# Fitting a helical minibinder to a rhodanese domain protein

A greasy surface bordered by charges poses a chemical problem: a binder must cover the nonpolar side chains without stranding polar groups away from water. This site, on a rhodanese domain-containing protein from Ditrysia, presented helices rich in leucine, isoleucine and phenylalanine beside arginines and acidic residues. The binder had 65 residues and two helices. All structures and outcomes here were computed, not measured.

Target sequence: MQSIYYCLRATHNRGKFNKSPLCGSLINIFASFSKMVDPKRVVSYDDMLKVIQQPEKVIIDVRNPDEVKTTGRIPSSINIPLNTVHDALTTMSEEEFKKQYQRPKPSPSDELIFYCHSGRRSTEALDKALKLGFTKSKTYLGSWNEWSNRIK

Starting binder: QSIENMSLKELIELGIKGLRRMYKINKELAERDPEKAYRYAQIGMKYVEILMELVQIYDEREAAQ

Predicted structure:
């Protein structure tokens, strides 16, 4: 059994079992280190200004639809909420994807660029895409927060 | 306190304290040298896993008493 699986069980048992504070501390530290994004996969604001002009690149807003409705979205982006990303990239048919998002379904050779509001959700989306074989995937960490403040 | 006299729990707690310090330093490093900060974060995750193995051993010993 992997040690991280042991600690997850030891901290999340409910009822009569006590939580393990040592495991809890280690899970939190692990999570903190794992949030660090490979800098080669970080897109800057200045790079995003070029990316929106490049139709071959797929810009994915992983915010909830209500957030997008309220604020708008980065030009050329499509909105695929974080909890939908895996299915949209795997099980959704090419025809359904094009109908829903008005773009061809991405292949693993395509460059996907994720953003959200603050960069947290898009970092999670990046990890999902990499595990699915989308090896050119990147994240715009500045996200909507930076974009909306700078595009004035 | 000498490492020779520390209990298993105390050694794990010392390791956790060291990892928290490493993360704090690494967070500051990320602004100056993000490539190195990324590599150290990956190393830190491996050290966390080692300490998790020690916690499992500790918990098993406590349950046996």

Each variant was compared with its parent, the best design up to that point. Substitutions always refer to the binder.

## 1. I12Y/E35A

I12, on helix 1, packed against target L22, and E35, in the loop, against target P39. The calculation strongly disfavored the variant and found no reliable pose. Tyrosine may have been too bulky, though the loop change could also have contributed.

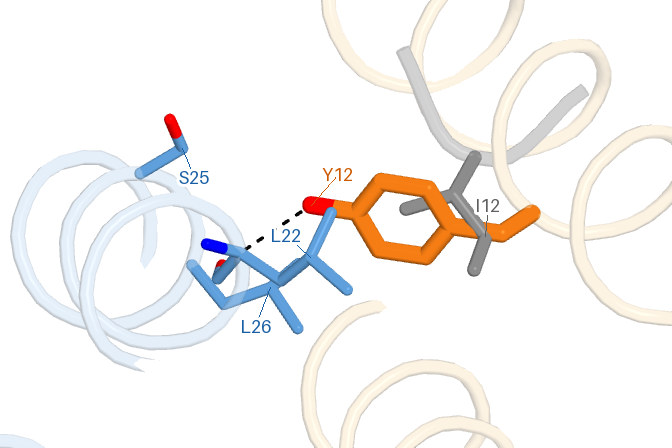
I12Y beside target L22, S25 and L26, with the old side chain gray, the new one orange and target residues blue. These views use one predicted model apiece and draw its polar contacts as dashes; the discussion ignores those that don't recur across predictions.

## 2. I12T/V55Q

I12 and helix 2's V55 both touched target L22, and V55 also reached C23. This pair was heavily disfavored. No dependable pose emerged, plausibly because two polar side chains now faced a leucine.

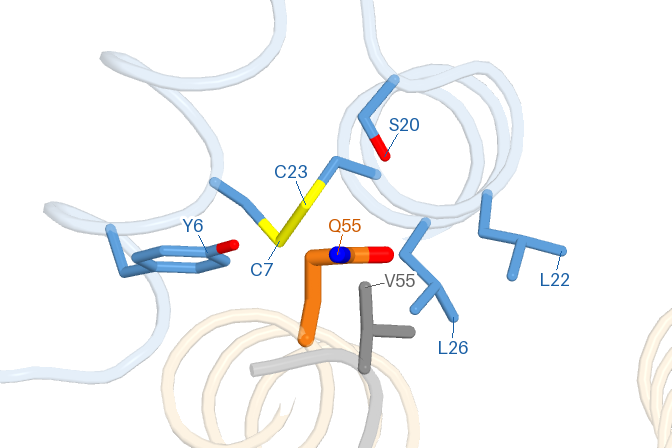
V55Q overlaid on the parent's pose, near target L22 and C23.

## 3. G44R/M45R/V48Q

On helix 2, G44 grazed target F33, M45 lay against target F30, F33 and S34, and V48 covered target L26, I29 and F30. The variant was sharply disfavored and could not be placed confidently. Burying two charges and an amide against this oily stretch was probably costly.

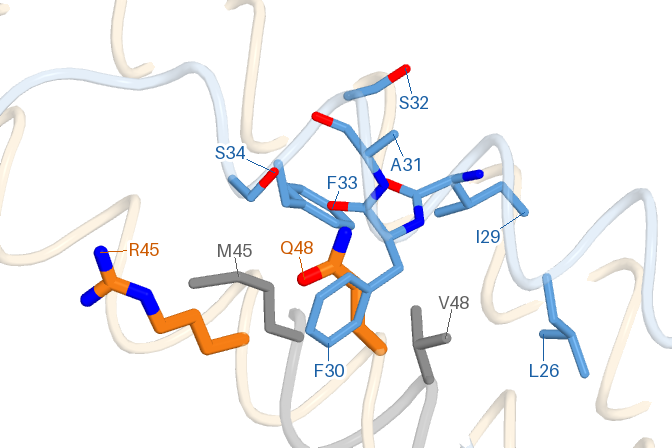
V48Q and M45R overlaid on the parent's pose, near target L26, I29, F30 and F33.

## 4. E35Y/M45R

E35 touched target P39, while M45 met target F30, F33 and S34. The calculation disfavored the change. Y35 added target K40, and R45 kept methionine's partners. Arginine's hydrocarbon stem may have imitated methionine while its charge suited the phenylalanines less well.

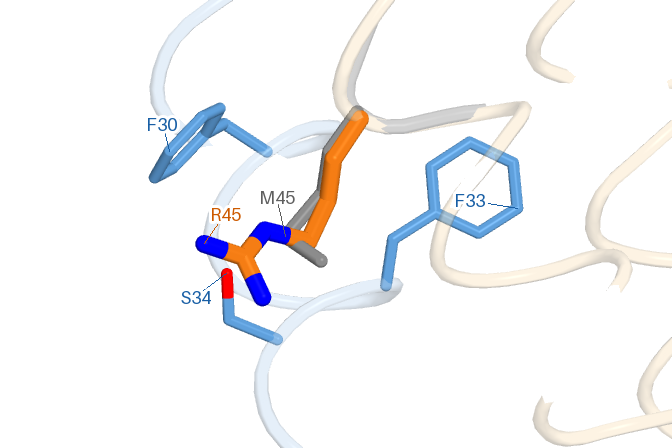
M45R with target F30, F33 and S34.

## 5. I12V/N26L

I12 rested on target L22; N26, further along helix 1, skimmed target F33 and M36. The result was strongly disfavored, with no trustworthy pose. Every variant altering I12 had fared badly, hinting at a close fit, but each carried a second substitution.

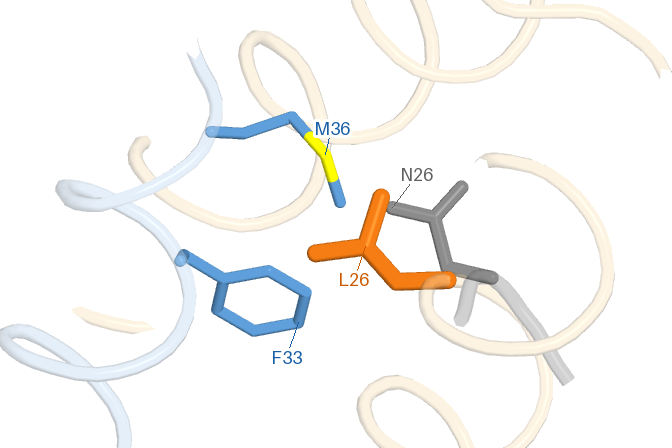
N26L overlaid on the parent's pose, near target F33 and M36.

## 6. L19D/Y58V

L19 on helix 1 contacted target I29, and Y58 on helix 2 contacted target L22. This variant was disfavored. D19 stayed against I29, likely a poor setting for a carboxylate. V58 had no stable contact, although binder K9 and E13 now met target L22.

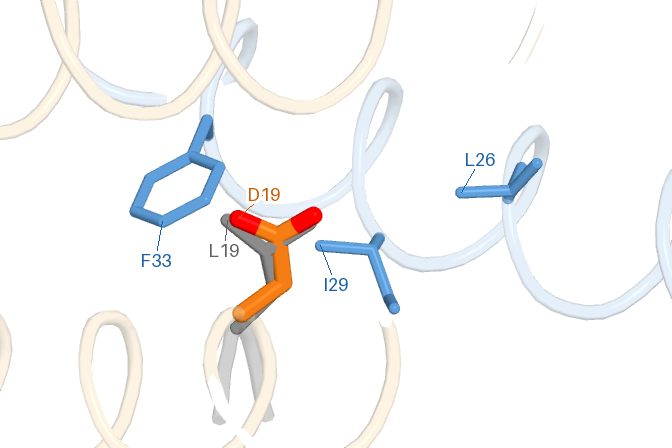
L19D with target L26, I29 and F33.

## 7. E13R/A37L

E13 on helix 1 only brushed target L22, as A37 on helix 2 did target M36. The calculation favored this pair, making it the new parent. R13 remained peripheral, but L37 packed on target M36 and D38. Binder Y23 gained target M36, while binder Y38 traded it for target R41 and T123; the I16 contact with target L22 and E35's with target P39 disappeared. Leucine may have filled spare room and resettled its neighbors, though its effect was not isolated.

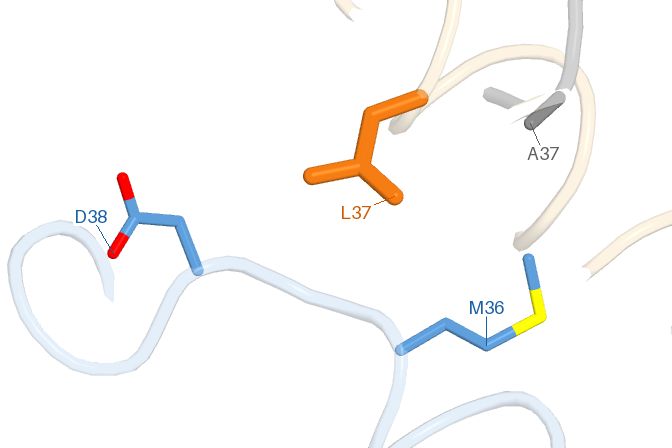
A37L with target M36 and D38, the old binder overlaid on the new pose.

## 8. I16F/Q42D

I16 on helix 1 lay on target S25 and L26. Q42 on helix 2 hydrogen-bonded to target R120 and touched T123 and E124. The variant was heavily disfavored and lacked a credible pose. Phenylalanine may have crowded the interface, and the shorter aspartate may have missed R120 while repelling E124.

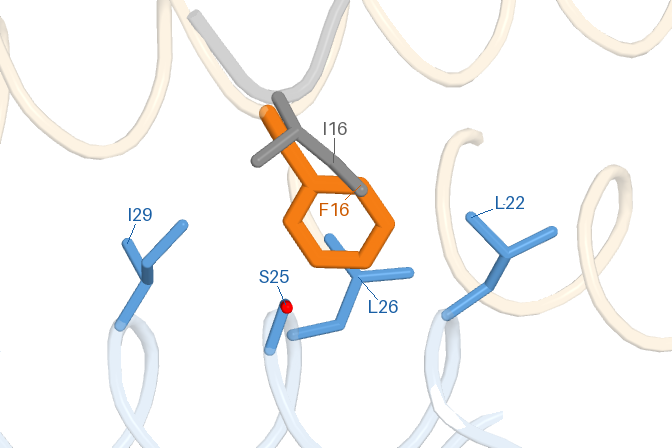
I16F overlaid on the parent's pose, near target L22, S25, L26 and I29.

## 9. Y38L/E49L/D59S

Y38 spanned target V37, D38, R41, T123, L126, D127 and L130. E49 touched target F30, formed a salt bridge with R120 and made a backbone hydrogen bond with S3. D59 hydrogen-bonded to target Y6. Replacing all three was strongly disfavored, leaving the pose uncertain. Too many polar anchors probably went at once.

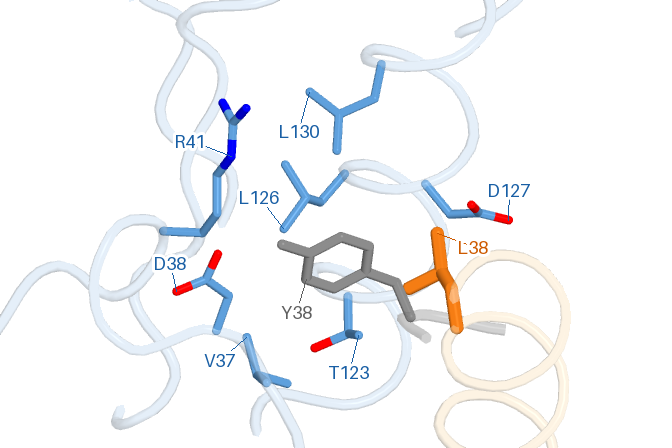
Y38L overlaid on the parent's pose, near target V37, D38, L126 and D127.

## 10. R13E/Q56E/R61Y

R13 grazed target L22, Q56 on helix 2 touched target Y6, and R61 had no lasting partner. The calculation came out far against this variant. Those local contacts were unchanged, so they explain little. Elsewhere, L37 lost target D38, and Y38 lost target R41 and T123. The added negative charge may have mattered.

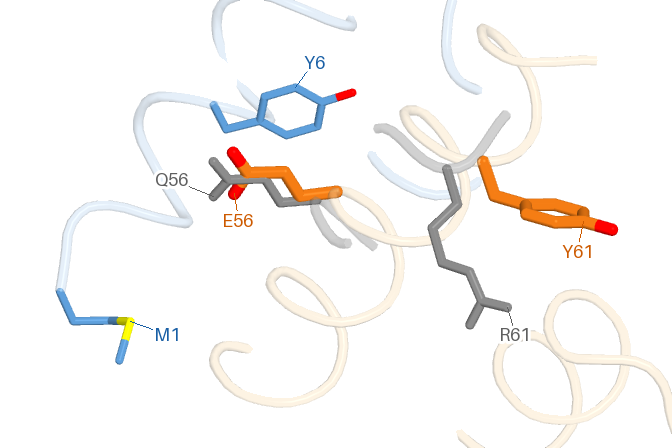
Q56E and R61Y with target M1 and Y6.

## 11. E35D/E49Q/Y58V

E35 skimmed target D127, E49 paired with target R120, and Y58 leaned on target L22. The combination was sharply disfavored. Q49 retained target S3 and F30 but lost R120, while D35 and V58 held no partners. L37 and Y38 shed the same contacts as in the previous variant. The missing salt bridge was a plausible contributor.

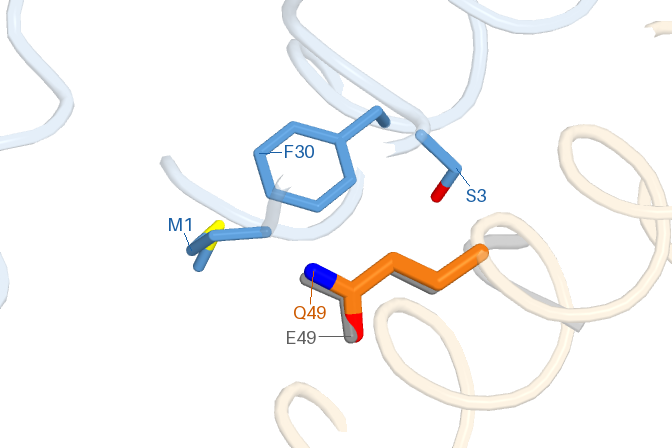
E49Q with target M1, S3 and F30, the old binder overlaid on the new pose.

## 12. Y23F/N26D

On helix 1, Y23 covered target S32, F33 and M36, and N26 touched target F33. The calculation strongly disfavored these small changes and gave no convincing pose. A carboxylate beside F33 may have been unwelcome, or tyrosine's hydroxyl may have been missed.

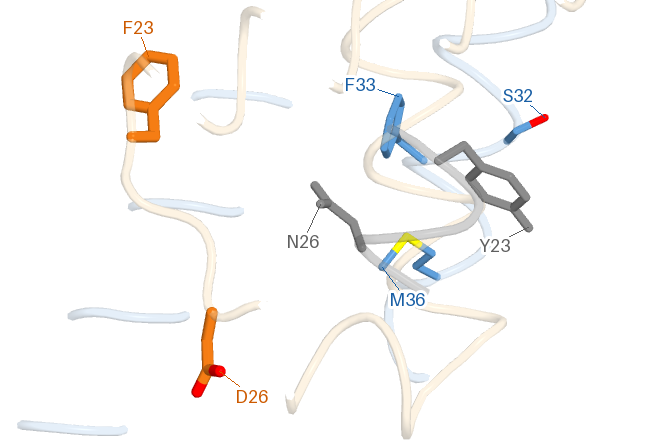
Y23F and N26D overlaid on the parent's pose, near target S32, F33 and M36.

## 13. Q42E/E49K/Q56K

Q42 and E49 both engaged target R120, while Q56 touched target Y6. This variant was heavily disfavored, with no reliable placement. K49 would have turned attraction to R120 into repulsion, and E42 may have repelled target E124.

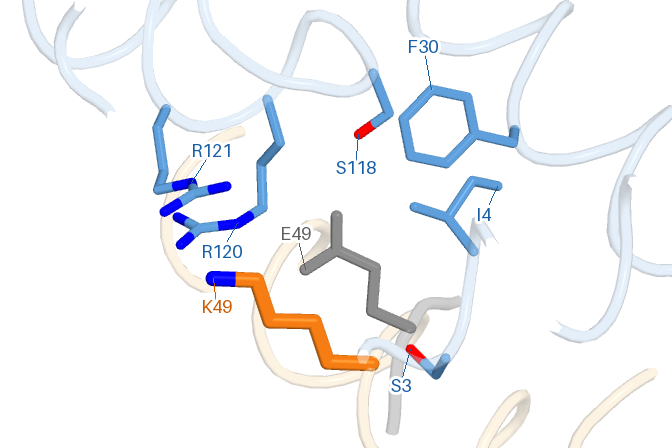
E49K overlaid on the parent's pose, near target S3, F30, S118 and R120.

## 14. A30L/Y38E

A30 on helix 1 barely reached target M36, whereas Y38 lay across a broad patch including target D38 and D127. The pair was strongly disfavored, and its pose was unresolved. Glutamate between two aspartates was a likely liability, though L30 may also have crowded M36.

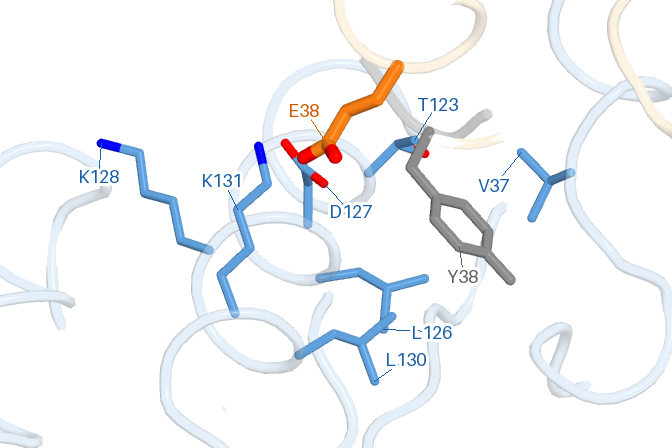
Y38E overlaid on the parent's pose, near target V37, L126, D127 and L130.

## 15. V55S/Q56V

V55 packed on target L22, and Q56 on target Y6. The calculation disfavored this by a wide margin. S55 only brushed target L22 and L26, V56 touched target S3 and Y6, and D59 gained a hydrogen bond to target S20. These gains apparently could not offset the lost nonpolar packing; valine is also a poorer helix former than glutamine.

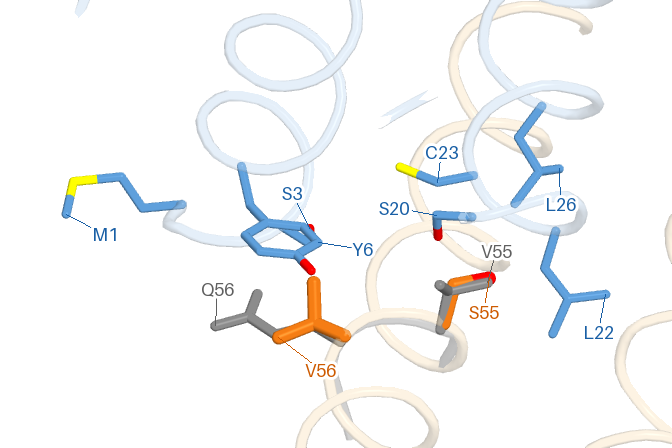
V55S and Q56V with target S3, Y6, L22 and L26.

## 16. K9R/Y38H/Q56F

K9 on helix 1 grazed target L22, Y38 covered the patch around target V37 and L126, and Q56 met target Y6. This variant was favored and became the parent. R9 stayed marginal. H38 kept target V37, L126 and D127 and hydrogen-bonded to the backbone of target D38, while F56 packed on target S3 and Y6.

Nearby, V55 gained target C7, but M52 lost target S3 and I4, and E49 lost its hydrogen bond to target S3. Histidine's polar ring and phenylalanine's broad face may both have helped, but their effects were not separated.

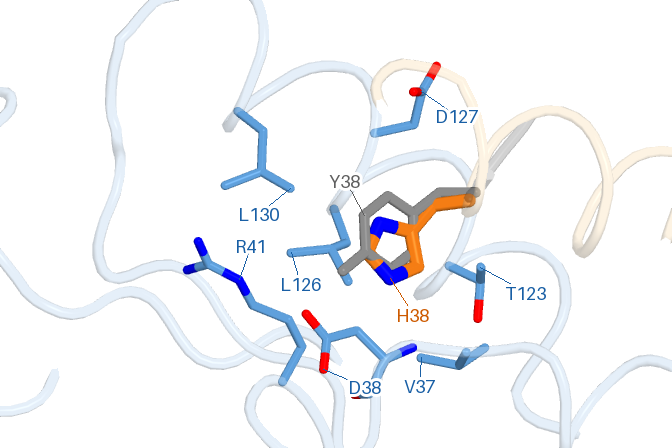
Y38H with target V37, D38, L126 and D127.

## What this target wants

The best design carried K9R/E13R/A37L/Y38H/Q56F, and the calculation strongly favored it over the start, with a confidently predicted interface.

Final binder: QSIENMSLRELIRLGIKGLRRMYKINKELAERDPEKLHRYAQIGMKYVEILMELVFIYDEREAAQ

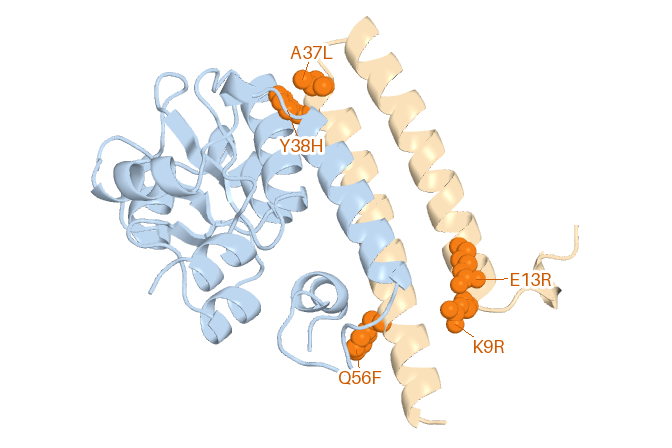
The final complex, with the target pale blue, the binder pale orange and side chains that differ from the start as orange spheres.

Because substitutions always came in groups, preferences at single positions remain inferences. The predictions favor a nonpolar core: binder I12, I16, L19, M45, V48, M52 and V55 covering target L22, L26, I29, F30 and F33. They also favor Y23 and L37 against target M36, a ring with a hydrogen-bonding group at binder position 38, and an aromatic at 56 beside target Y6.

Around that core, they favor matched polar partners: binder Q42 and E49 for target R120, and binder D59 for target Y6. They argue against polar or charged replacements in the core, extra bulk at binder positions 12 and 16, an acid at 38 or 42, and losing the negative charge at 49.